The binder covered a largely nonpolar surface of large ribosomal subunit protein uL23 from Alkaliphilus metalliredigens, where an extended stretch of exposed backbone runs beside proline, valine, methionine and phenylalanine side chains, with charged residues at the rim.

Target sequence: MTNPHDIIIKPVVTENSMMEMAEKKYTFVVAKKANKIEIKKAVEKIFDVKVEKVNTMNMIGKMKRMGKHIGRRSNWKKAVVTLTDGSKGIEFFEGM

Starting minibinder, 63 residues: GPEERRERKFQALVRTLKMYLRKMPGRRTPERVAAIVDPKSFAERMIRRAIERALRELEEEDQ

Structure prediction before any mutation:
Amino acid sequence: MTNPHDIIIKPVVTENSMMEMAEKKYTFVVAKKANKIEIKKAVEKIFDVKVEKVNTMNMIGKMKRMGKHIGRRSNWKKAVVTLTDGSKGIEFFEGM
Amino acid sequence: GPEERRERKFQALVRTLKMYLRKMPGRRTPERVAAIVDPKSFAERMIRRAIERALRELEEEDQ
């Protein structure tokens, strides 16, 4: 069994990602090897929600100075998870 | 206006942090929480304030 937190590494919290939450879309950094099914199951388990679809993107790390050298940050995998209409929103948890 | 938008942005950030922290494993330290916020999207002061508020509110909810 794969630990969901080995799949879902951390949320991506930006202005854009927070705006997308109104559309029941949530953005995460995920394990590079994770496929869409694993990501769906992990999000559903961690947040107790129902996922309609997962879109993934391979992101290129940005260049930055690292002491005397200029290096590129590691590439990473981004997942945008869309919840079903019947699911409660992660951001709009009402405490029903 | 700009102040109202900033306040809504702050409140959204606090709510977002609490939602993720409730479900994430491990200790809820300010340093760990700061790691999940993109500093390009938010002023440093707003990030610090949002982290402090989120941690306080979660502690109150656990009581």
């Amino acid at each position: 069994m794969t630990n969901p937190h080995d799949i879902i590494i951390k949320p991506v919290v930006t202005e854009n990602s927070m705006m997308e939450m109104a559309e029941k879309k949530y953005t995460f950094v995920v394990a590079k090897k994770a496929n869409k099914i694993e990501i769906k199951k992990a999000v559903e388990k961690i947040f107790d929600v129902k996922v309609e679809k997962v879109n993934t993107m391979n992101m290129i790390g940005k260049m930055k100075r690292m002491g005397k050298h200029i290096g590129r940050r590691s590439n990473w995998k981004k997942a945008v998870v869309t919840l079903t209409d019947g699911s409660k929103g992660i951001e709009f948890f009402e405490g029903m | 206006g700009p102040e109202e938008r900033r306040e809504r942005k702050f409140q959204a950030l606090v709510r977002t942090l609490k939602m993720y922290l409730r479900k994430m494993p491990g200790r809820r330290t300010p340093e760990r929480v700061a790691a999940i916020v993109d500093p390009k999207s938010f002023a440093e002061r707003m990030i610090r304030r949002a982290i402090e508020r989120a941690l306080r509110e979660l502690e109150e909810e656990d009581q």

All structures were predicted, and every effect described here rests on a computed assessment of the interface rather than on experiment. Each mutant of the binder was made from, and compared with, the current lead, initially the starting design.

Thr16Lys + Lys23Met + Ile36Thr was predicted to be damaging. In the binder's first helix, Thr16 had touched target Val13 and Met21, and Lys23 target Ile46 and Phe47, while Ile36 in the second helix had met target Pro11. The mutant could not be placed reliably, leaving the responsible mutation unclear.

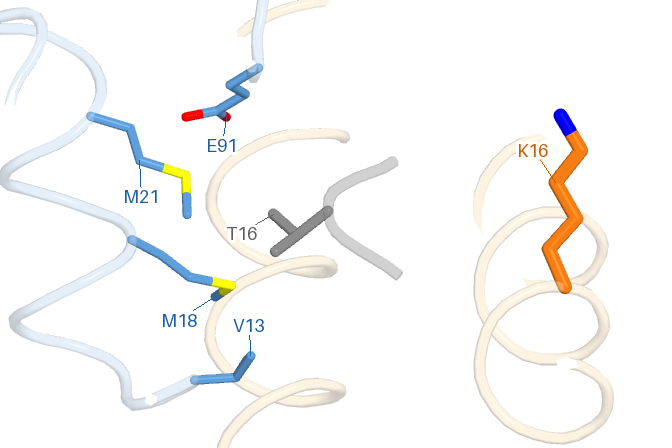
Thr16Lys is overlaid on the earlier pose near target Val13, Met18 and Met21, with the old side chain gray, the new one orange and target residues blue. The close-ups each come from a single predicted structure, whose polar contacts are dashed; the discussion ignores those that don't recur across predictions.

The modelled interface also deteriorated with Leu13Tyr + Tyr20Ile + Phe42Tyr. Binder Tyr20 had spanned target Pro11, Val13, Met21, Phe28 and Phe47, and binder Leu13 and Phe42 had shared target Met18. Isoleucine may be too small to replace the ring, but no dependable arrangement emerged and the three effects were inseparable.

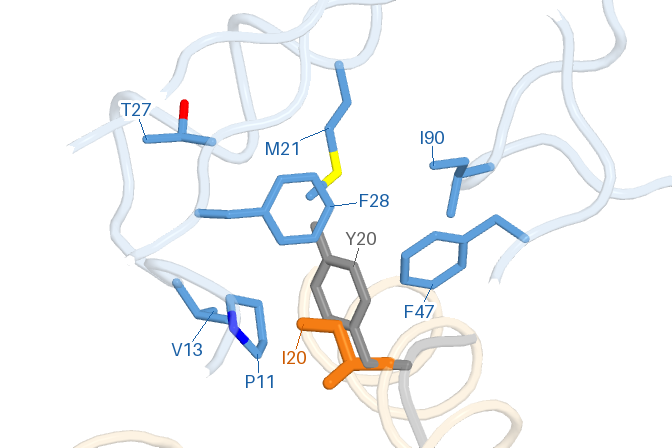
Tyr20Ile is overlaid on the earlier pose among target Pro11, Val13, Phe28 and Phe47.

Thr16Lys alone was predicted to be damaging, and left the binder's position uncertain. A charged amine probably could not be accommodated where threonine had rested against the nonpolar target residues Val13 and Met21.

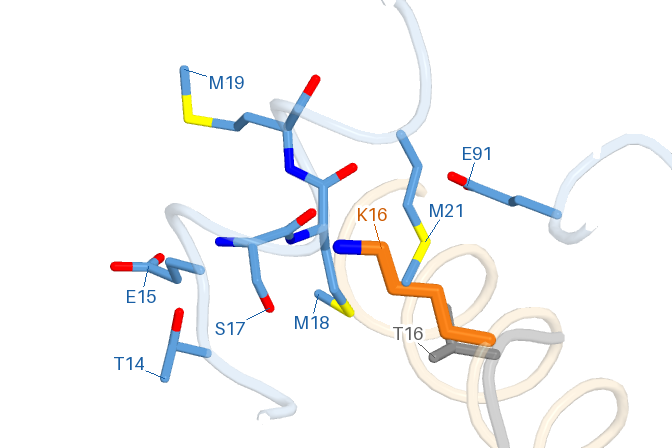
Thr16Lys is superimposed on the earlier pose beside target Met18 and Met21.

With Ala12Met, the modelled interface improved greatly. Alanine in the first helix had only grazed target Met18, whereas the long, flexible methionine settled against it. The added nonpolar contact apparently outweighed a lost salt bridge between binder Arg15 and target Glu91. This mutant became the current lead.

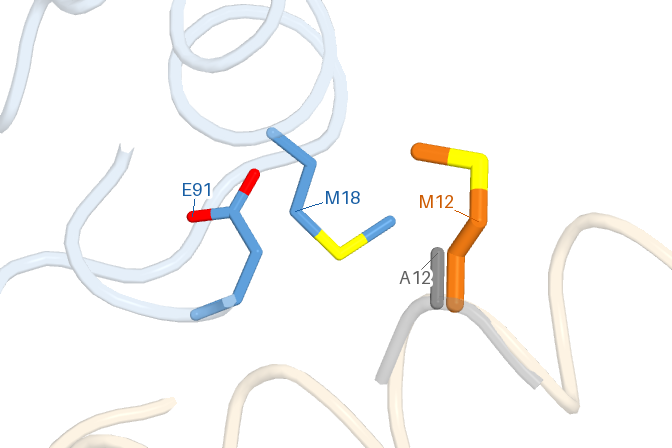
Ala12Met is shown with target Met18 and Glu91.

Met12Ile, at the same position, was predicted to be strongly damaging. Isoleucine still reached target Met18, but binder Thr16 no longer did. A side chain branched close to the backbone may have disturbed the way the helix lay against this methionine.

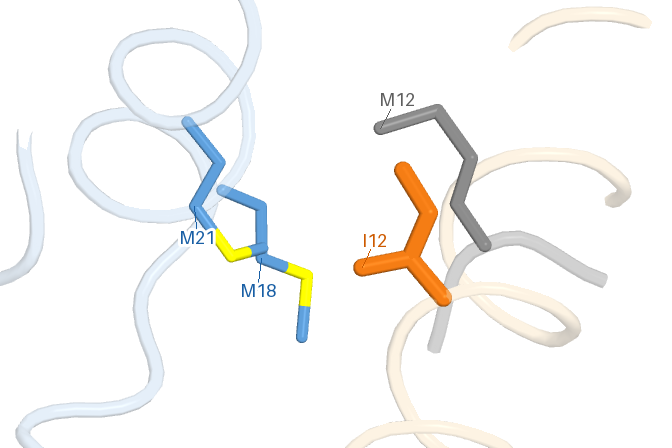
Met12Ile is shown with target Met18 and Met21.

Ile36Val caused the modelled interface to deteriorate sharply. In the current lead, Ile36 had contacted target Lys10, Pro11 and Val13 and formed a main-chain hydrogen bond with Val13. Valine, only one carbon shorter, gave no reliable complex, suggesting that side-chain reach helped secure this backbone pairing.

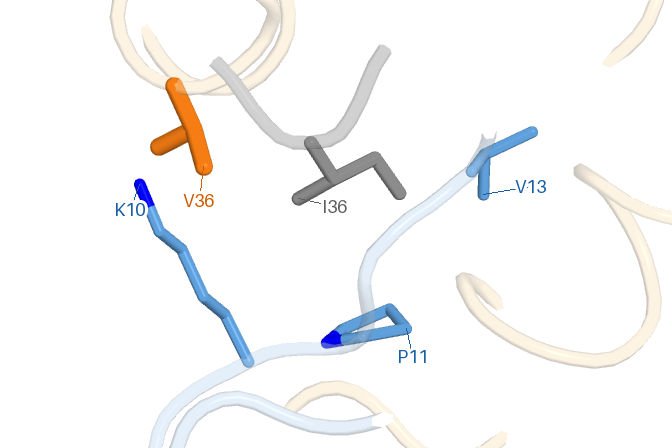
Ile36Val is overlaid on the earlier pose beside target Lys10, Pro11 and Val13.

Lys23Leu was predicted to be severely damaging. Leucine kept the contact with target Phe47, but binder Tyr20 lost its own contact with that ring. Greater hydrophobicity was no benefit here, perhaps because the branched side chain fitted less well than the slender stem of lysine.

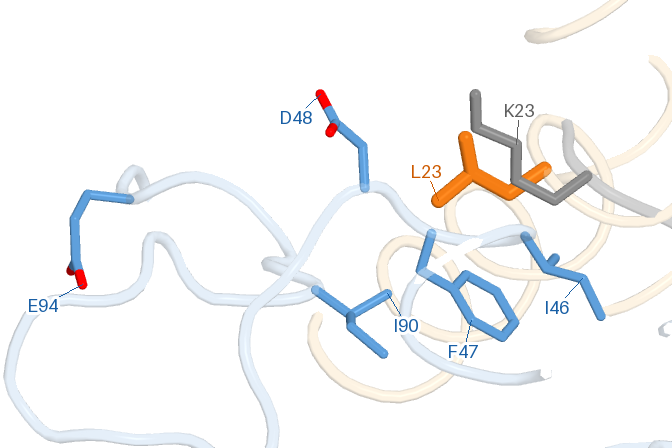
Lys23Leu appears with target Ile46, Phe47 and Asp48.

With Tyr20Trp + Ala35Asp + Arg56Lys, the modelled interface deteriorated greatly, and the binder's placement became doubtful. Tryptophan may have overfilled the nonpolar site of Tyr20, or aspartate may have disturbed the hydrogen bond from the Ala35 backbone to target Lys10. Arg56, in the binder's third helix, had made no consistent contact and seemed a less likely cause.

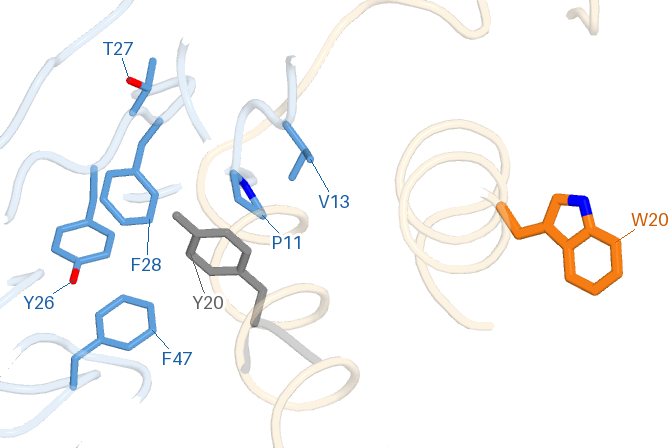
Tyr20Trp is superimposed on the earlier pose among target Pro11, Val13, Phe28 and Phe47.

Ser41Arg was predicted to be highly damaging. This loop serine had nestled against target Thr14 and Glu15, hydrogen bonding to the backbone of the latter. Arginine yielded no trustworthy complex, plausibly because it was too long for such a close approach.

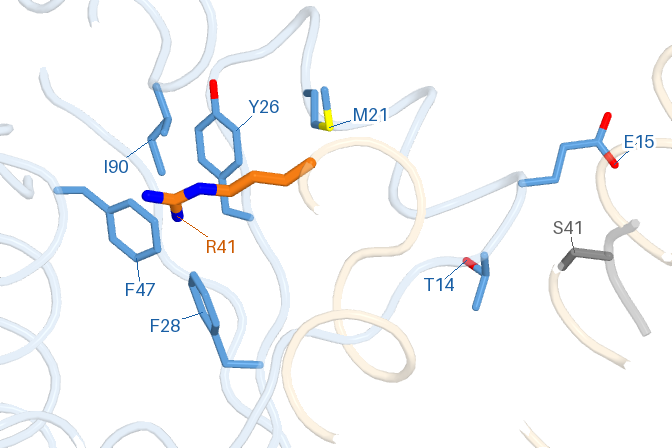
Ser41Arg is overlaid on the earlier pose near target Thr14 and Glu15.

The modelled interface deteriorated markedly with Phe42Val. From the same binder loop, phenylalanine had covered target Val13, Thr14 and Met18. Valine probably could not span these residues, and the mutant had no well-defined position on the target.

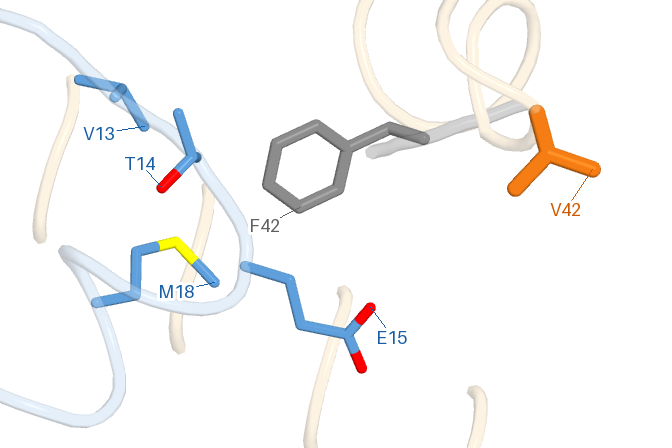
Phe42Val is superimposed on the earlier pose beside target Val13, Thr14 and Met18.

Lys23Ala was predicted to be damaging, though less so than leucine at this position. Alanine still touched target Phe47, and binder Arg22 gained a salt bridge to target Glu94, so the contacts did not explain the decline.

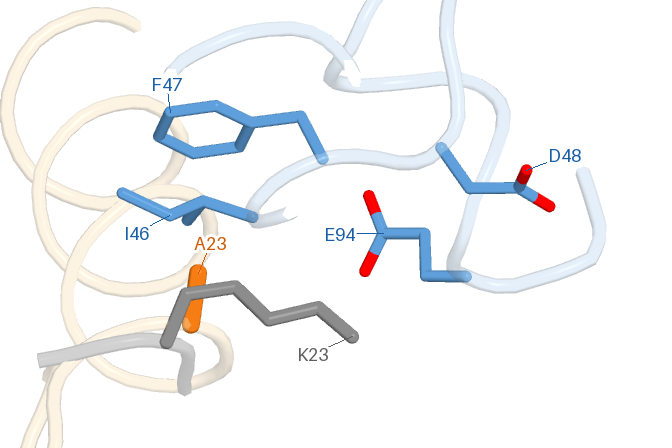
Lys23Ala appears with target Ile46, Phe47, Asp48 and Glu94.

Leu13Ser + Pro25Gln + Asp38Met made the modelled interface deteriorate severely. Leu13 had contacted target Met18 and the loop residue Pro25 target His5, while Asp38 had lain against target Thr14 and paired its backbone with target Val13. No reliable complex remained. The loss of two nonpolar side chains may have contributed, but no mutation was tested separately.

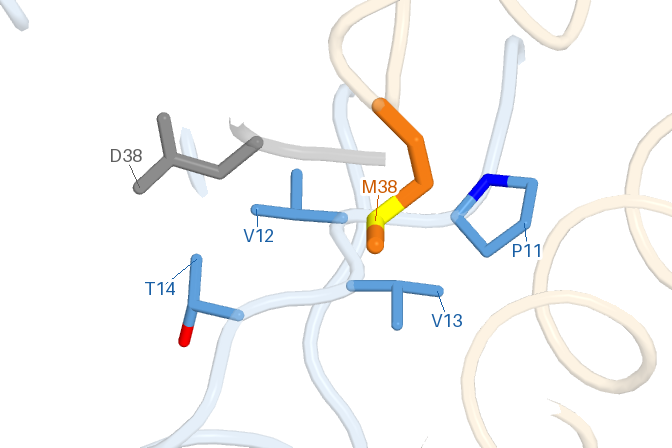
Asp38Met is overlaid on the earlier pose alongside target Pro11, Val12, Val13 and Thr14.

Thr16Lys + Tyr20Ile + Lys23Met was predicted to be strongly damaging, and the binder could not be positioned with confidence. The mutations altered successive turns of the helix face lying on target Val13, Met18 and Phe47. Thr16Lys had already been unfavorable alone, and removing the Tyr20 ring probably compounded it.

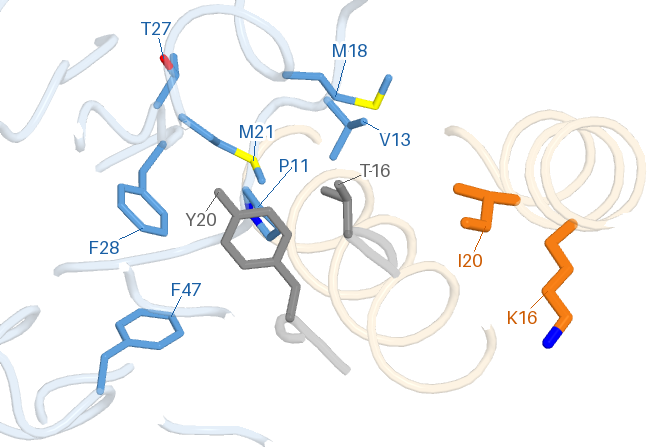
Thr16Lys + Tyr20Ile is superimposed on the earlier pose near target Val13, Met18, Phe28 and Phe47.

For Leu13Ala + Thr16Ile + Arg22Lys, the modelled interface again deteriorated greatly. Leu13 and Thr16 had both touched target Met18, whereas Arg22 had no persistent partner. Altered packing around that methionine was a plausible cause, although the mutant's placement was too uncertain to confirm it.

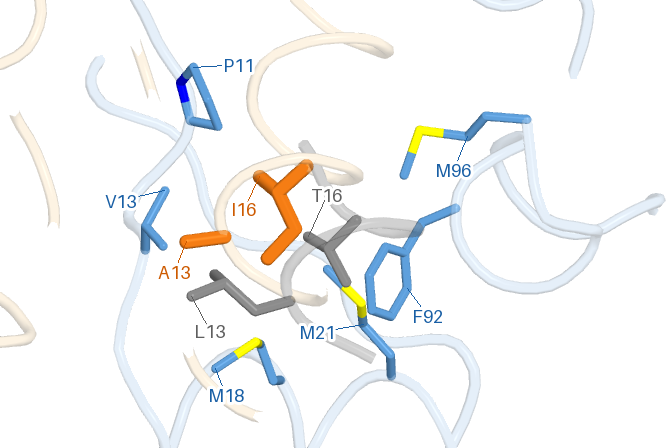
Leu13Ala + Thr16Ile is shown with target Val13, Met18 and Met21.

Tyr20Arg was predicted to be severely damaging. It put a charge where the aromatic ring had lain among target Pro11, Val13, Phe28 and Phe47, and no credible arrangement resulted. These residues presumably offered little compensation for stripping water from arginine.

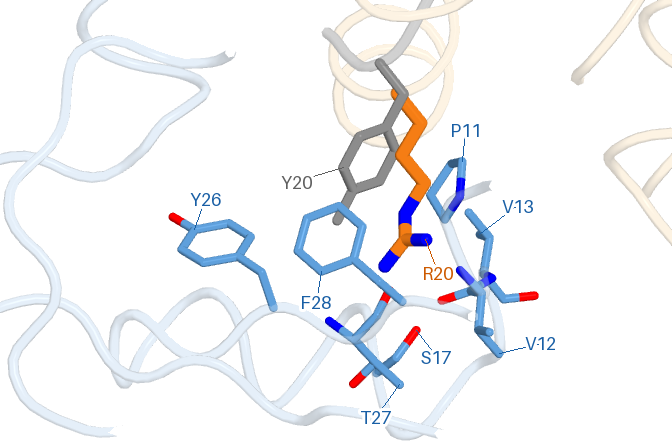
Tyr20Arg is overlaid on the earlier pose among target Pro11, Val13 and Phe28.

The modelled interface deteriorated sharply with Thr16Phe + Met19Phe + Phe42Leu, and the binder shifted. Position 16 moved from target Val13 and Met18 to Pro11, Met21 and Tyr26, position 19 left target Met21, Tyr26 and Ile90 for Phe47, and Leu42 made no lasting contact. Binder Tyr20 gained a hydrogen bond to the backbone of target Ile9 but left Val13, while binder Lys9 lost its packing on target Glu15 and binder Ala35 its hydrogen bond to target Lys10. The two new rings may have pushed the helix out of register.

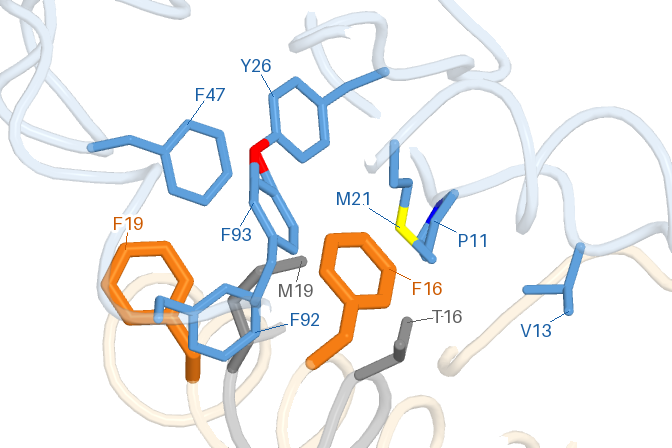
Thr16Phe + Met19Phe appears with target Pro11, Met21, Tyr26 and Phe47.

Ile36Trp was predicted to be advantageous and was carried forward in the current lead. Tryptophan retained the contacts with target Lys10 and Pro11 and the main-chain hydrogen bond to target Val13, although it no longer packed against that valine. It gained no new partner, but its broad ring may have covered the proline and the lysine stem more fully.

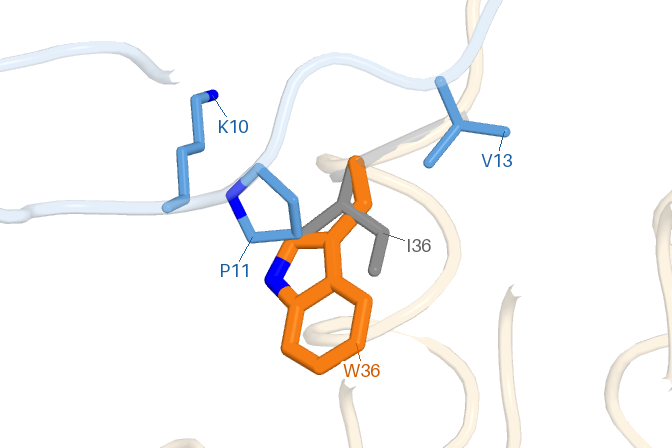
Ile36Trp is shown with target Lys10, Pro11 and Val13.

With Met12Ala + Arg27Leu + Trp36Met, the modelled interface improved, and this mutant became the current lead. Leu27 reached target Lys10 from a loop position where arginine had made no regular contact and may have been repelled. Met36 kept target Pro11 and the backbone bond to target Val13, but gave up Lys10. Binder Lys23 gained target Ile46, and binder Met24 gained target Ile8 and Phe47. Conversely, the restored Ala12 only brushed target Met18, binder Leu13 and Thr16 lost it, and binder Pro25 left target His5. Packing thus seemed to move toward the other end of the patch, although no single mutation could be credited.

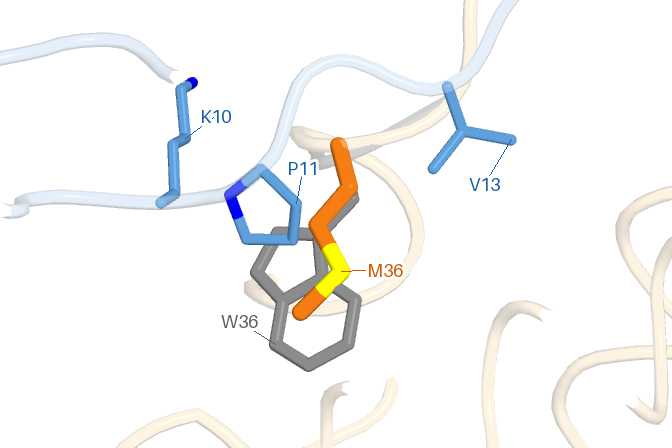
Trp36Met is shown with target Lys10, Pro11 and Val13.

Ser41Lys was predicted to be strongly damaging. Serine had still been lying against target Thr14 and Glu15 and bonding to the Glu15 backbone, and its replacement left no reliable complex. As with arginine, a long cationic side chain appeared unsuited to this close fit.

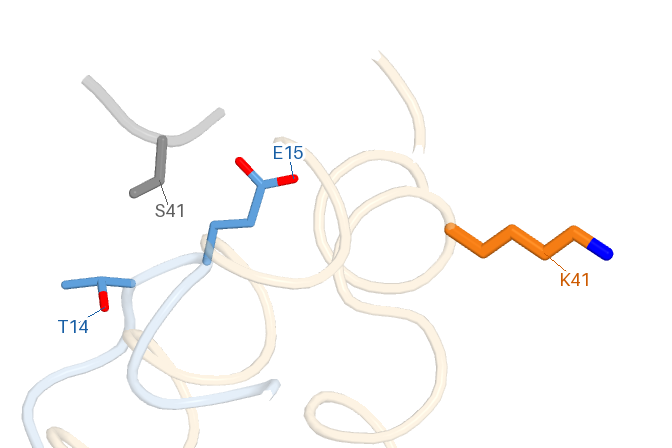
Ser41Lys is overlaid on the earlier pose beside target Thr14 and Glu15.

The best design overall was the Met12Ala + Arg27Leu + Trp36Met mutant, which differed from the start only by Arg27Leu + Ile36Met. Its interface was confidently modelled and greatly improved over that of the starting design.

Final sequence: GPEERRERKFQALVRTLKMYLRKMPGLRTPERVAAMVDPKSFAERMIRRAIERALRELEEEDQ

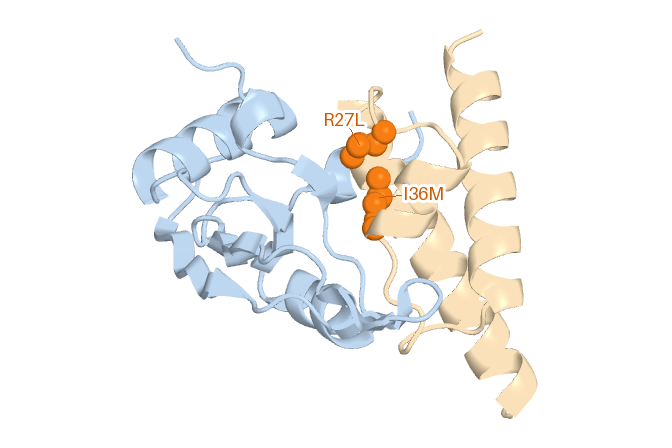
The final complex is shown with the target pale blue, the binder pale orange and the side chains that differ from the start as orange spheres.

Taken together, the predictions favored a binder that laid a helix across the nonpolar patch and paired the backbone of its residues 36 and 38 with target Val13. Single mutations supported aromatic residues at binder positions 20 and 42, with tyrosine facing target Pro11, Val13, Phe28 and Phe47 and phenylalanine facing target Val13, Thr14 and Met18. They also supported an uncharged threonine at 16, lysine at 23 beside target Phe47, and a small hydrogen-bonding serine at 41. Position 36 favored a large nonpolar side chain over target Pro11. Further packing came either from binder Met12 on target Met18 or, in the best design, from binder Met24 and Leu27 near target Ile8 and Lys10. In that design, binder Lys9 and Lys23 also formed salt bridges with target Glu15 and Asp48, respectively. The predictions disfavored positive charge at binder positions 16, 20 and 41, valine at 36 or 42, isoleucine at 12, and leucine or alanine at 23.